Mutational analysis of a nanobody designed against a DUF488 domain-containing protein

The target was a DUF488 domain-containing protein with the sequence: MVKIYTAQIAKWRKCKELGVPLIDTTVKSGIKTFAPSWDIVSRVKAGTLSEVGYTEQYLAMMRVSFSNNKEEWLALLRDNEAIAIACYCTAGKFCHRYLLVDYLVKVCEHFGIAYELCGEIQ

The starting binder was a nanobody (VHH) with the sequence: EVQLVESGGRLVRTGGSLRLSCAASGSTFSNYLMGWFRQAPGKEREVVALIFRDGRFSWHADFVKGRFTISRDNAKNTVYLQMNSLKPEDTAVYYCAALDSDRSRFYWGQGTQVTVSS

Backbone model:
Amino acid sequence: MVKIYTAQIAKWRKCKELGVPLIDTTVKSGIKTFAPSWDIVSRVKAGTLSEVGYTEQYLAMMRVSFSNNKEEWLALLRDNEAIAIACYCTAGKFCHRYLLVDYLVKVCEHFGIAYELCGEIQ
Amino acid sequence: EVQLVESGGRLVRTGGSLRLSCAASGSTFSNYLMGWFRQAPGKEREVVALIFRDGRFSWHADFVKGRFTISRDNAKNTVYLQMNSLKPEDTAVYYCAALDSDRSRFYWGQGTQVTVSS
Repeated sequence: MVKIYTAQIAKWRKCKELGVPLIDTTVKSGIKTFAPSWDIVSRVKAGTLSEVGYTEQYLAMMRVSFSNNKEEWLALLRDNEAIAIACYCTAGKFCHRYLLVDYLVKVCEHFGIAYELCGEIQ
Repeated sequence: EVQLVESGGRLVRTGGSLRLSCAASGSTFSNYLMGWFRQAPGKEREVVALIFRDGRFSWHADFVKGRFTISRDNAKNTVYLQMNSLKPEDTAVYYCAALDSDRSRFYWGQGTQVTVSS
């Protein structure tokens, strides 16, 4: 069973105190497998890509990422008792970490991996 | 394929309260991350709140924080938006949405109009 949290990157110290691995999914420093592209991040910041469009494009990226990196995705879920999916955005900003968690849950269900959604690390 | 029908939108005065409902049919409701979005005239559709499939984890946008609460009843295949302390800027068509992450898209309801008068 894997416990799945969300977190801001700035909460790395709290994640360490709780013994929950912080999974950096940011564009700049994060694990490329789970990160959005600079293109879609730039376009949403510029107002030329809607939140709906961002969701659609990010999830399309994650489908391709899963297809190409299946073993990495499954290892993340099978090899950890807990993970915190992290990005820069404050908790009140719409962010890909919530979308990634939903996709990870679907992967867990498809592959029979037990999980628990634990919410945002405060 | 999930089908979504919103209800409960109406005219209310500033400071008033309203509860929106969204009934789902045609598919396994409990398998979807659900959300409420809104679209004011001339603006992009924006996310208001999301609720994960088990109903225990939810997220609310900053502009509604403390005023709106998303909830779901998986036994009734229904998602709700409780709207308190309504402001004229909350005037919009509110859409229920179900996220199909396998197809990278939302399924949408028809929308319900909320109008907040001063």

The site centred on a helical surface of the target, comprising a stretch from Glu51 to Arg63 and another from Tyr98 to Glu109. Beside it lay the target's loop from Thr90 to Phe94 and the strand carrying Leu117. In the starting design, the binder's CDR3 lay across the helices, CDR2 reached from the second helical stretch to the loop and strand, and framework residues gathered around target Val52.

All structures and changes in binding were computational predictions, and none was confirmed by measurement. Residues are numbered sequentially along each chain, not by an antibody scheme, and belong to the binder unless identified as the target's. Each design was made from, and compared with, the best design so far, and its mutations were carried forward only if predicted binding improved.

1. The Arg53→Ser/Phe57→Ile/Arg105→Pro variant was predicted to bind the target far worse and was dropped. In CDR2, Arg53 had formed salt bridges with target Asp102 and Glu109, and Phe57 had rested against target Thr6, Tyr98 and Gly119. In CDR3, Arg105 had only grazed target Glu56. No reliable pose emerged, so lost charge pairing and a backbone constrained by proline remained only possible explanations.

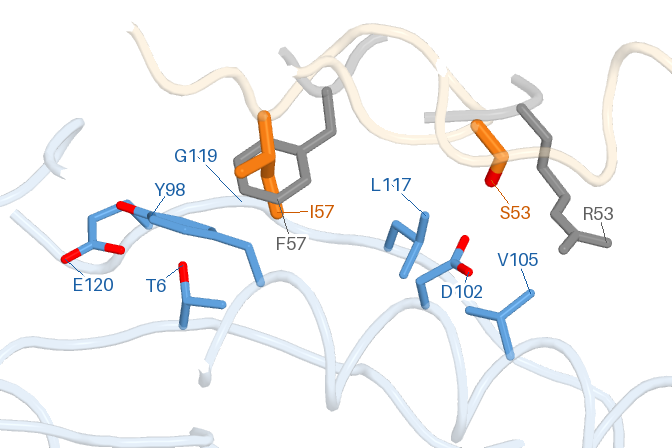
Phe57→Ile and Arg53→Ser near target Tyr98, Asp102 and Val105, with old side chains gray, new ones orange and target residues blue. Here and below, any dashes link polar atoms that lie close in one sampled model; some don't hold up in repeat predictions, and the text doesn't count them.

2. With Leu50→Trp/Asp54→Val, the predicted affinity of the binder for the target fell sharply. Both positions lay in CDR2. Trp50 still met target Phe94, while position 54 exchanged a marginal contact with target Leu117 for one with target Tyr115. Arg53 lost its salt bridge to target Asp102, and Phe57 left target Thr6. The bulky indole may have displaced CDR2, although the valine could also have contributed.

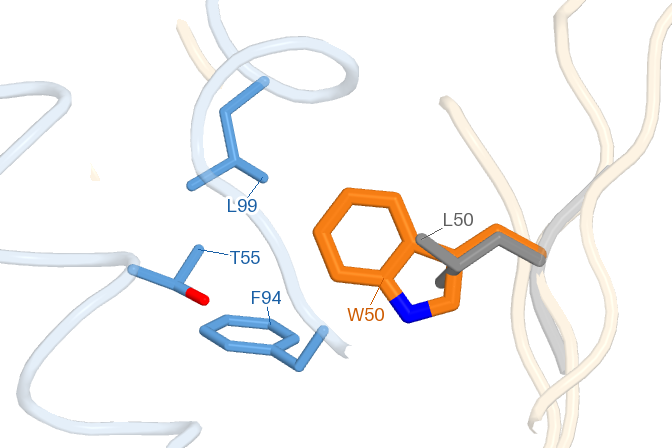
Leu50→Trp beside target Thr55, Phe94 and Leu99.

3. In terms of predicted binding, the Ser101→Arg/Asp102→Gln variant was severely impaired. In CDR3, Ser101 had sat against target Leu59, Tyr103 and Lys106. Arg101 formed a salt bridge with target Asp102 but brought its positive charge close to target Lys106, while Gln102 gained a backbone hydrogen bond to target Arg63. Arg53 lost its own bridge to target Asp102, suggesting that the arginines competed for the same carboxylate.

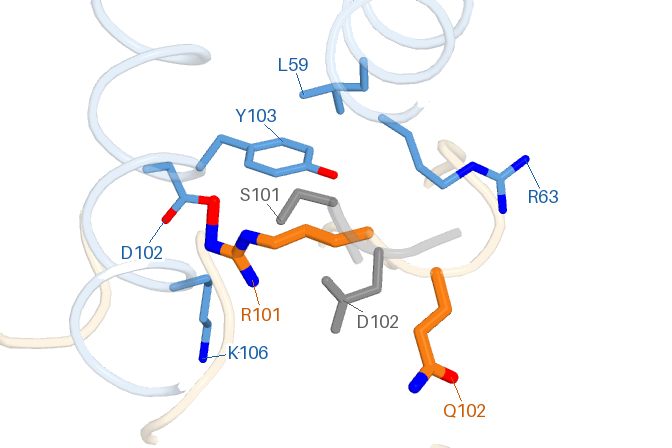
Ser101→Arg and Asp102→Gln with target Arg63, Asp102 and Lys106.

4. The Asp54→Tyr variant bound far worse in the prediction and was discarded. The aspartate had only brushed target Leu117, whereas the tyrosine hydrogen-bonded to target Glu109. However, Phe52 and Phe57 both lost contact with target Tyr98, and Phe57 also left target Thr6. The new bond at the edge of CDR2 apparently came at the expense of more valuable packing nearby.

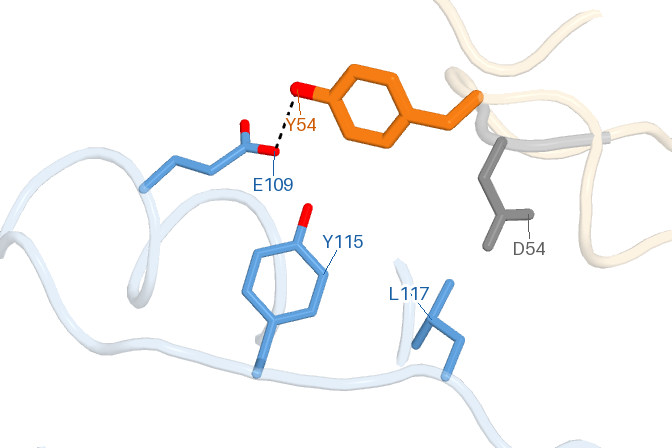
Asp54→Tyr among target Glu109, Tyr115 and Leu117.

5. With Trp59→Tyr/Ser101→Glu/Phe106→Thr, computed affinity fell steeply. Trp59 of CDR2 had hydrogen-bonded to the backbone of target Ala91 and lain against target Gly92, Lys93, Phe94 and Tyr98. In CDR3, Ser101 had touched both helical stretches, and Phe106 had covered target Thr55. Smaller side chains at 59 and 106 may have sacrificed packing, but the variant could not be placed with confidence.

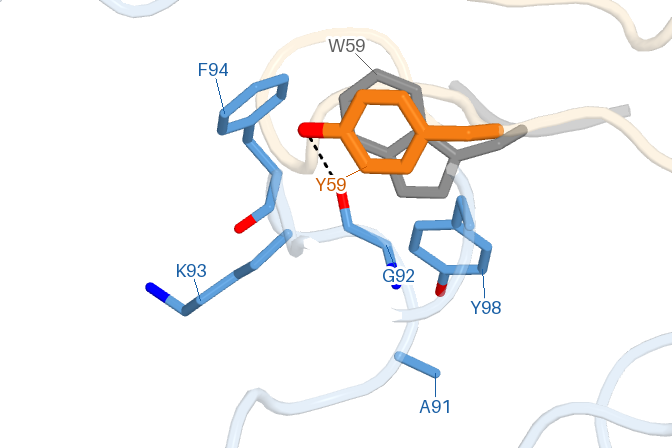
Trp59→Tyr against target Ala91 to Phe94 and Tyr98.

6. In modelled binding, the Asp54→Glu/Arg103→Tyr variant was greatly impaired. Asp54 in CDR2 and Arg103 in CDR3 had made only glancing contact with target Leu117 and Arg63, respectively. The variant gave no dependable pose, and these slight contacts did not explain so large a loss.

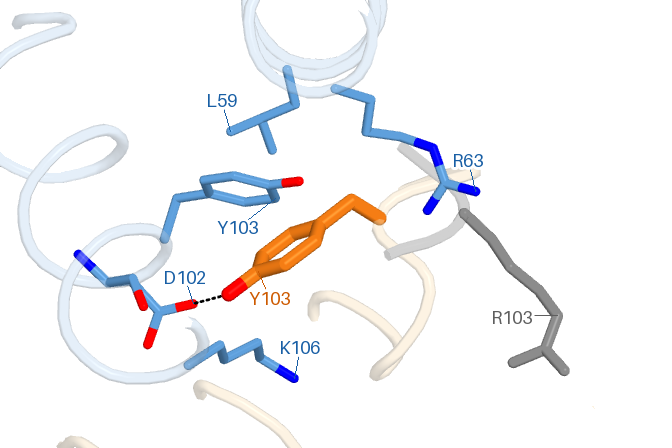
Arg103→Tyr near target Leu59, Arg63 and Tyr103.

7. The Phe106→Leu variant was predicted to bind the target better and was kept. At this CDR3 position, phenylalanine had rested on target Thr55. Leucine retained that contact, reached target Val52 and made a backbone hydrogen bond to target Glu56. Nearby, Ser104 gave up packing against target Glu56 and gained a hydrogen bond to the backbone of target Leu59. The smaller, still hydrophobic side chain probably let the loop settle more closely along the helix.

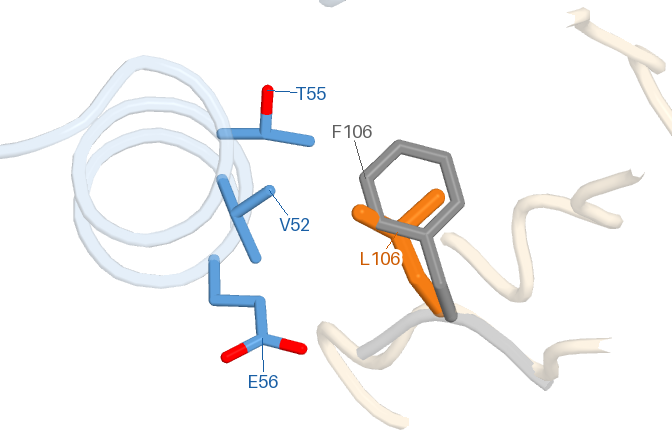
Phe106→Leu beside target Val52, Thr55 and Glu56.

8. With Phe57→Glu/Leu99→Asn, predicted affinity dropped far below that of the best design so far. Glu57 stayed against target Gly119 but lost target Thr6. In CDR3, Leu99 had packed against target Leu59 and Asp102. Asn99 instead hydrogen-bonded to that aspartate, while Ser101 lost its bond to it. Polar groups are costly to remove from water, and here they seemed to offer little in return for the lost packing.

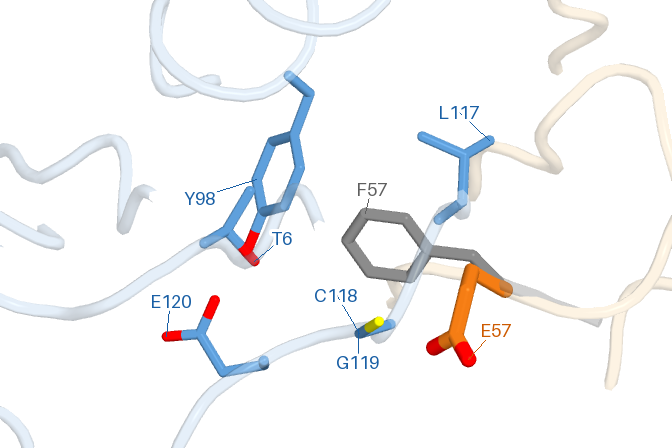
Phe57→Glu near target Thr6, Tyr98 and Gly119.

9. As for computed binding, the Leu33→Trp/Ser104→Ile/Arg105→Ile variant was severely impaired. Leu33 of CDR1 had contacted target Asp102, Ser104 had hydrogen-bonded to target Arg63 and the backbone of target Leu59 and Ala60, and Arg105 had scarcely reached target Glu56. Crowding at 33 or 104 was plausible, but without a trustworthy pose it remained conjecture.

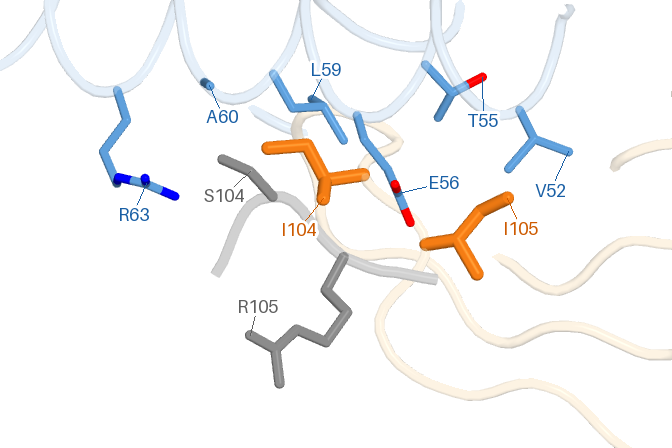
Ser104→Ile and Arg105→Ile, overlaid on the earlier design's pose, near target Glu56, Leu59, Ala60 and Arg63.

10. The Trp59→Asp/Ser104→Tyr variant was expected to bind far worse and was set aside. Asp59 hydrogen-bonded to target Tyr98, but it gave up the tryptophan's hold on the target loop and placed a negative charge near target Glu120. Tyr104 spread along the helix and kept a hydrogen bond to target Arg63, but lost the serine's bonds to the target backbone. Uncovering the loop was a likely cause, although neither mutation was tested alone.

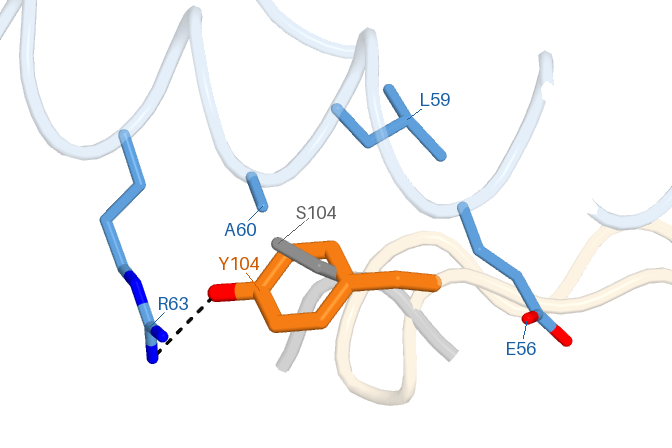
Ser104→Tyr alongside target Glu56, Leu59, Ala60 and Arg63.

11. With Arg53→Gly/Ser101→Asp/Arg103→Tyr, modelled affinity fell sharply. Glycine removed the side chain that had bridged target Asp102 and Glu109, and aspartate put a negative charge where Ser101 had hydrogen-bonded to target Asp102. Both changes seemed ill suited to this acidic patch. Arg103 had made a backbone hydrogen bond to target Arg63, whose fate was unknown because the binding geometry was uncertain.

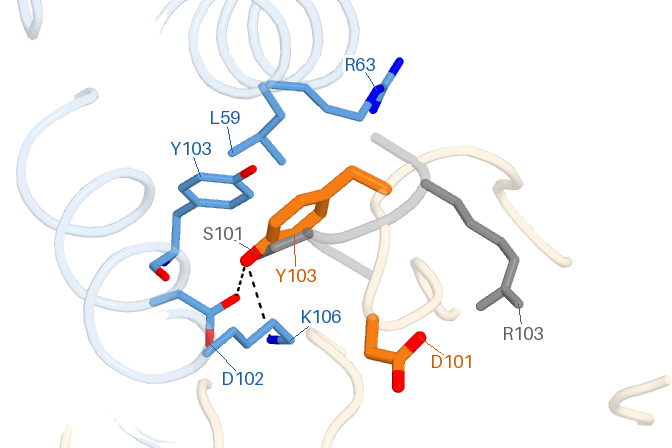
Arg103→Tyr and Ser101→Asp with target Arg63, Asp102 and Lys106.

12. In predicted binding, the Leu50→Met variant was greatly impaired. Methionine lay against target Phe94, as leucine had, but Trp59 lost its hydrogen bond to the backbone of target Ala91. The particular shape of leucine may have helped to seat the target loop against Trp59, although this modest change in contacts did not fully explain the size of the loss.

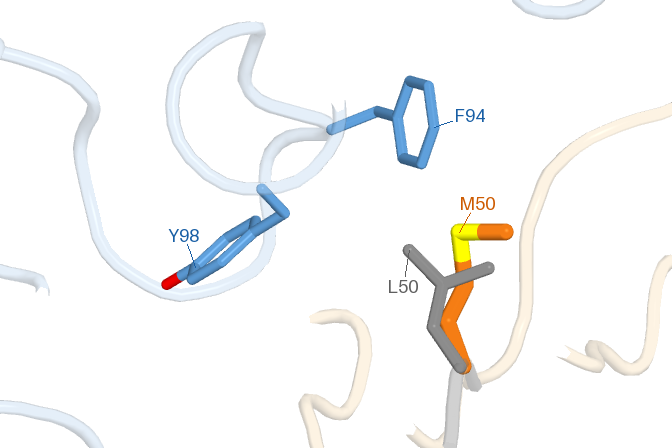
Leu50→Met next to target Phe94 and Tyr98.

13. The Arg103→Leu/Ser104→Ala variant was computed to bind better and became the best design so far. Leu103 only skimmed target Arg63, without the earlier backbone hydrogen bond. Ala104 lost the serine's hydrogen bonds but stayed against target Leu59 and Ala60, and Ser101 gained contact with target Leu59. Close nonpolar packing, or the removal of a positive charge near target Arg63, may have outweighed the lost bonds.

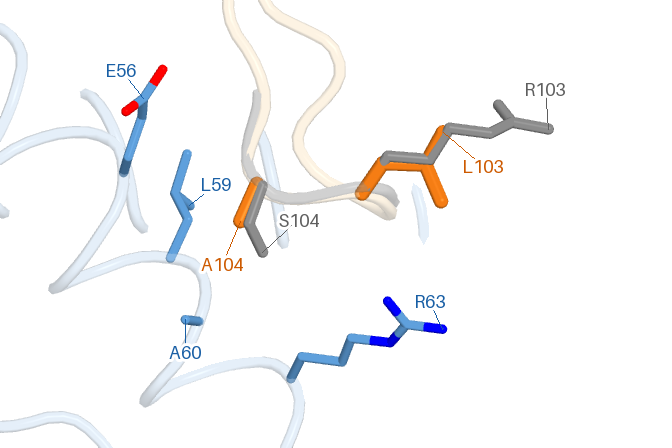
Ser104→Ala and Arg103→Leu beside target Leu59, Ala60 and Arg63.

14. With Asn31→Ser/Phe52→His, predicted affinity fell. In CDR1, Ser31 preserved the backbone hydrogen bond to target Lys106. His52 kept the phenylalanine's contacts with target Val101, Asp102 and Leu117, but replaced packing against target Tyr98 with a hydrogen bond to its backbone. Phe57 also lost contact with that tyrosine. This largely hydrophobic patch may have preferred the less polar ring, though the two mutations were not separated.

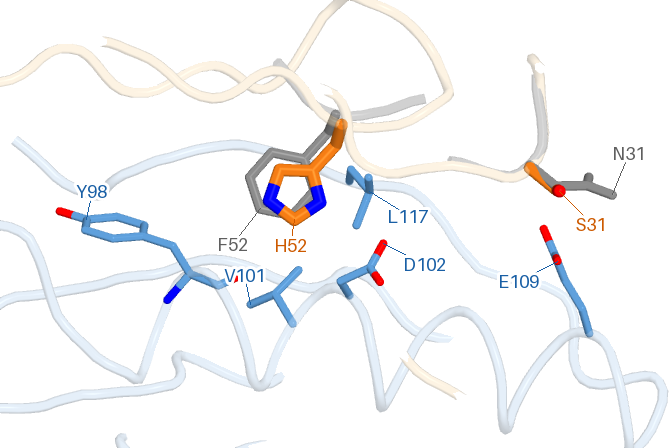
Phe52→His and Asn31→Ser with target Tyr98, Val101, Asp102 and Leu117.

15. In terms of modelled binding, the Asp54→Arg/Leu106→Phe variant was severely impaired. Arg54 traded packing against target Leu117 for a salt bridge to target Glu109 and a hydrogen bond to target Tyr115. Phe106 touched target Val52 and Thr55, as leucine had, but framework residues Glu44 and Arg45 lost target Ser50 and Val52, respectively. Designs 4 and 7 suggested that both mutations could have contributed.

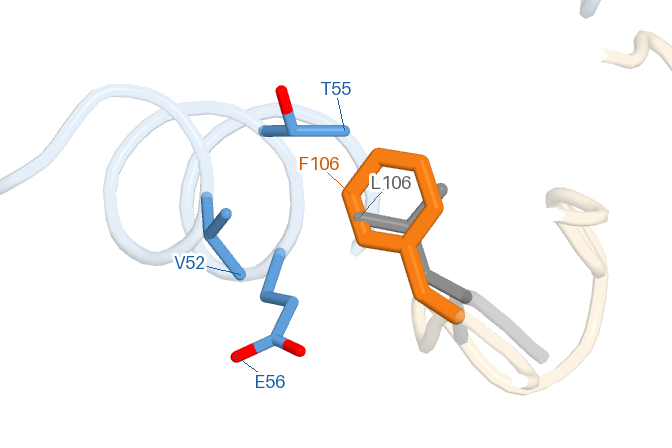
Leu106→Phe against target Val52, Thr55 and Glu56.

16. The Leu50→Ile/Ser101→Leu/Leu106→Lys variant was predicted to bind far worse and was dropped. The mutations altered the branching next to target Phe94, removed the hydroxyl at a position hydrogen-bonded to target Asp102, and introduced a charge where leucine had met target Val52 and Thr55. Any of these could have been harmful, and no convincing pose was available to distinguish them.

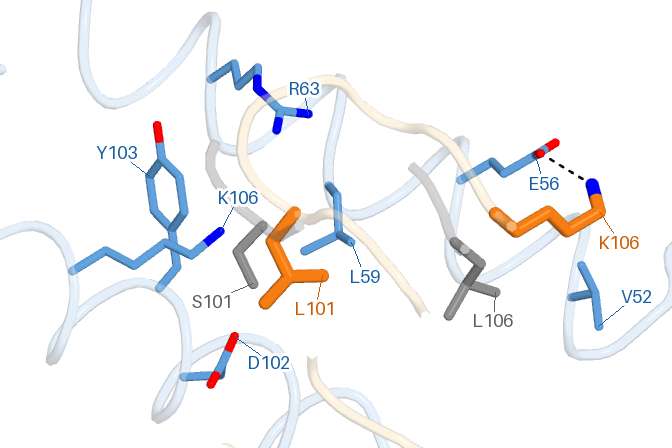
Ser101→Leu and Leu106→Lys near target Val52, Leu59, Asp102 and Tyr103.

17. With Leu103→Arg, computed affinity declined. Either side chain made only slight contact with target Arg63, yet with arginine, Asn31 lost its backbone hydrogen bond to target Lys106, Asp54 left target Leu117, and Ser101 left target Leu59. This reversal isolated part of design 13 and indicated that leucine was preferred at 103 when Ala104 was present, perhaps because it avoided repulsion from target Arg63.

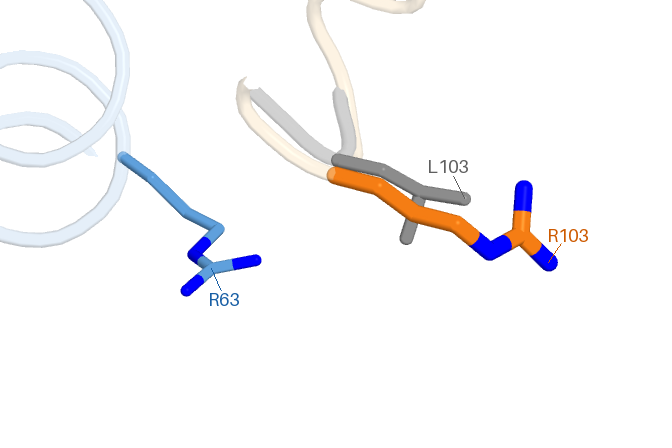
Leu103→Arg beside target Arg63.

18. In predicted binding, the Phe29→Ile/Phe57→Met/Asp102→Ala variant was improved, and all three mutations were carried forward. Position 29 in CDR1 had no stable target contact before or after. Met57 remained against target Leu117 and Gly119 but released target Thr6 and Tyr98. Ala102 formed a backbone hydrogen bond to target Arg63, which the aspartate had only grazed, while Asn31 lost its bond to target Lys106. CDR3 may have become better seated, but no single mutation could be credited.

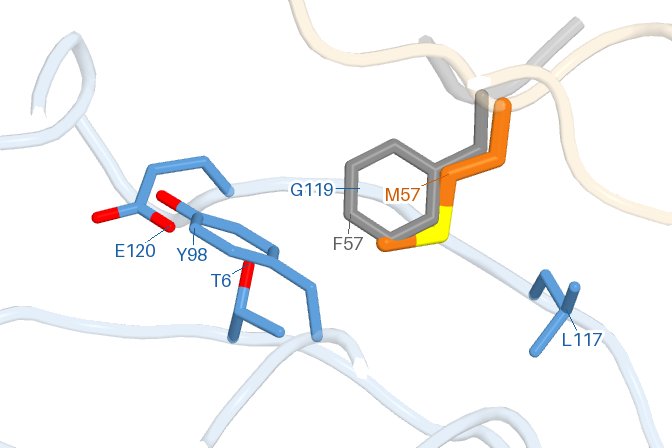
Phe57→Met among target Thr6, Tyr98, Leu117 and Gly119.

19. The Leu99→Trp/Ala104→Leu/Leu106→Ile variant bound far worse in the prediction and was discarded. Trp99 kept target Thr55 but lost target Leu59, Leu104 extended beyond target Leu59 and Ala60 to Arg63, and Ile106 stayed on target Thr55. Elsewhere, Asp100 lost a salt bridge to target Lys106, and Arg45 and Asp54 parted from target Val52 and Leu117, respectively. The added bulk in CDR3 may have pushed the binder away from the helices.

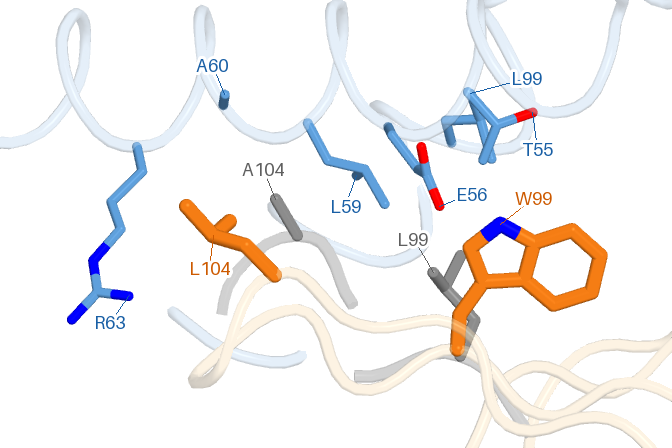
Ala104→Leu and Leu99→Trp with target Thr55, Leu59, Ala60 and Arg63.

Design 18 was the best overall and was predicted to bind far better than the starting nanobody, with a confidently modelled interface. It carried Phe29→Ile/Phe57→Met/Asp102→Ala/Arg103→Leu/Ser104→Ala/Phe106→Leu, accumulated from designs 7, 13 and 18.

Its sequence was: EVQLVESGGRLVRTGGSLRLSCAASGSTISNYLMGWFRQAPGKEREVVALIFRDGRMSWHADFVKGRFTISRDNAKNTVYLQMNSLKPEDTAVYYCAALDSALARLYWGQGTQVTVSS

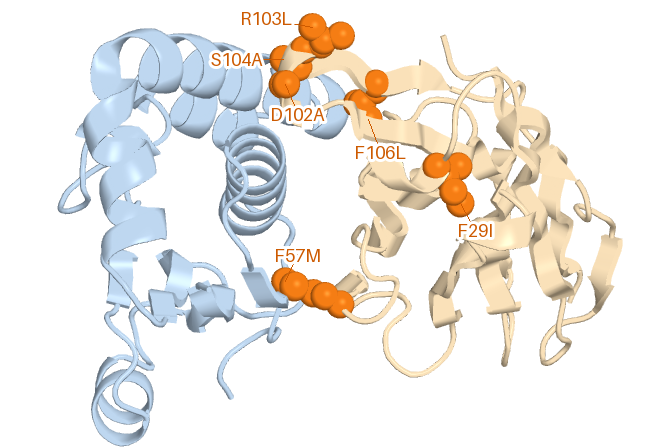
The whole final complex, with the target pale blue, the binder pale orange and the side chains that differ from the start as orange spheres.

Taken together, the predictions favored a binder that preserved the core of CDR2: leucine at 50 against target Phe94, a nonpolar aromatic ring at 52 against target Tyr98 and Val101, arginine at 53 between target Asp102 and Glu109, and tryptophan at 59 along the target loop. Of these, only position 50 was tested alone, and even methionine was disfavored there. Aspartate was best left at 54, while 57 accommodated hydrophobic phenylalanine or methionine. Framework residues Phe37, Arg45 and Trp108 completed the interface around target Val52.

In CDR3, the predictions favored compact, mostly uncharged side chains against the helices: leucine at 99 and 106 near target Thr55, serine at 101 bonded to target Asp102, alanine at 102 and 104, and leucine rather than arginine at 103, with Asp100 left to pair with target Lys106. They disfavored designs that added bulk at 99, 101 or 104, removed the charge at 53, or replaced hydrophobic contact residues with polar ones, although these changes always came with other mutations. A new hydrogen bond or salt bridge did not by itself signal better predicted binding, particularly when established contacts were lost elsewhere.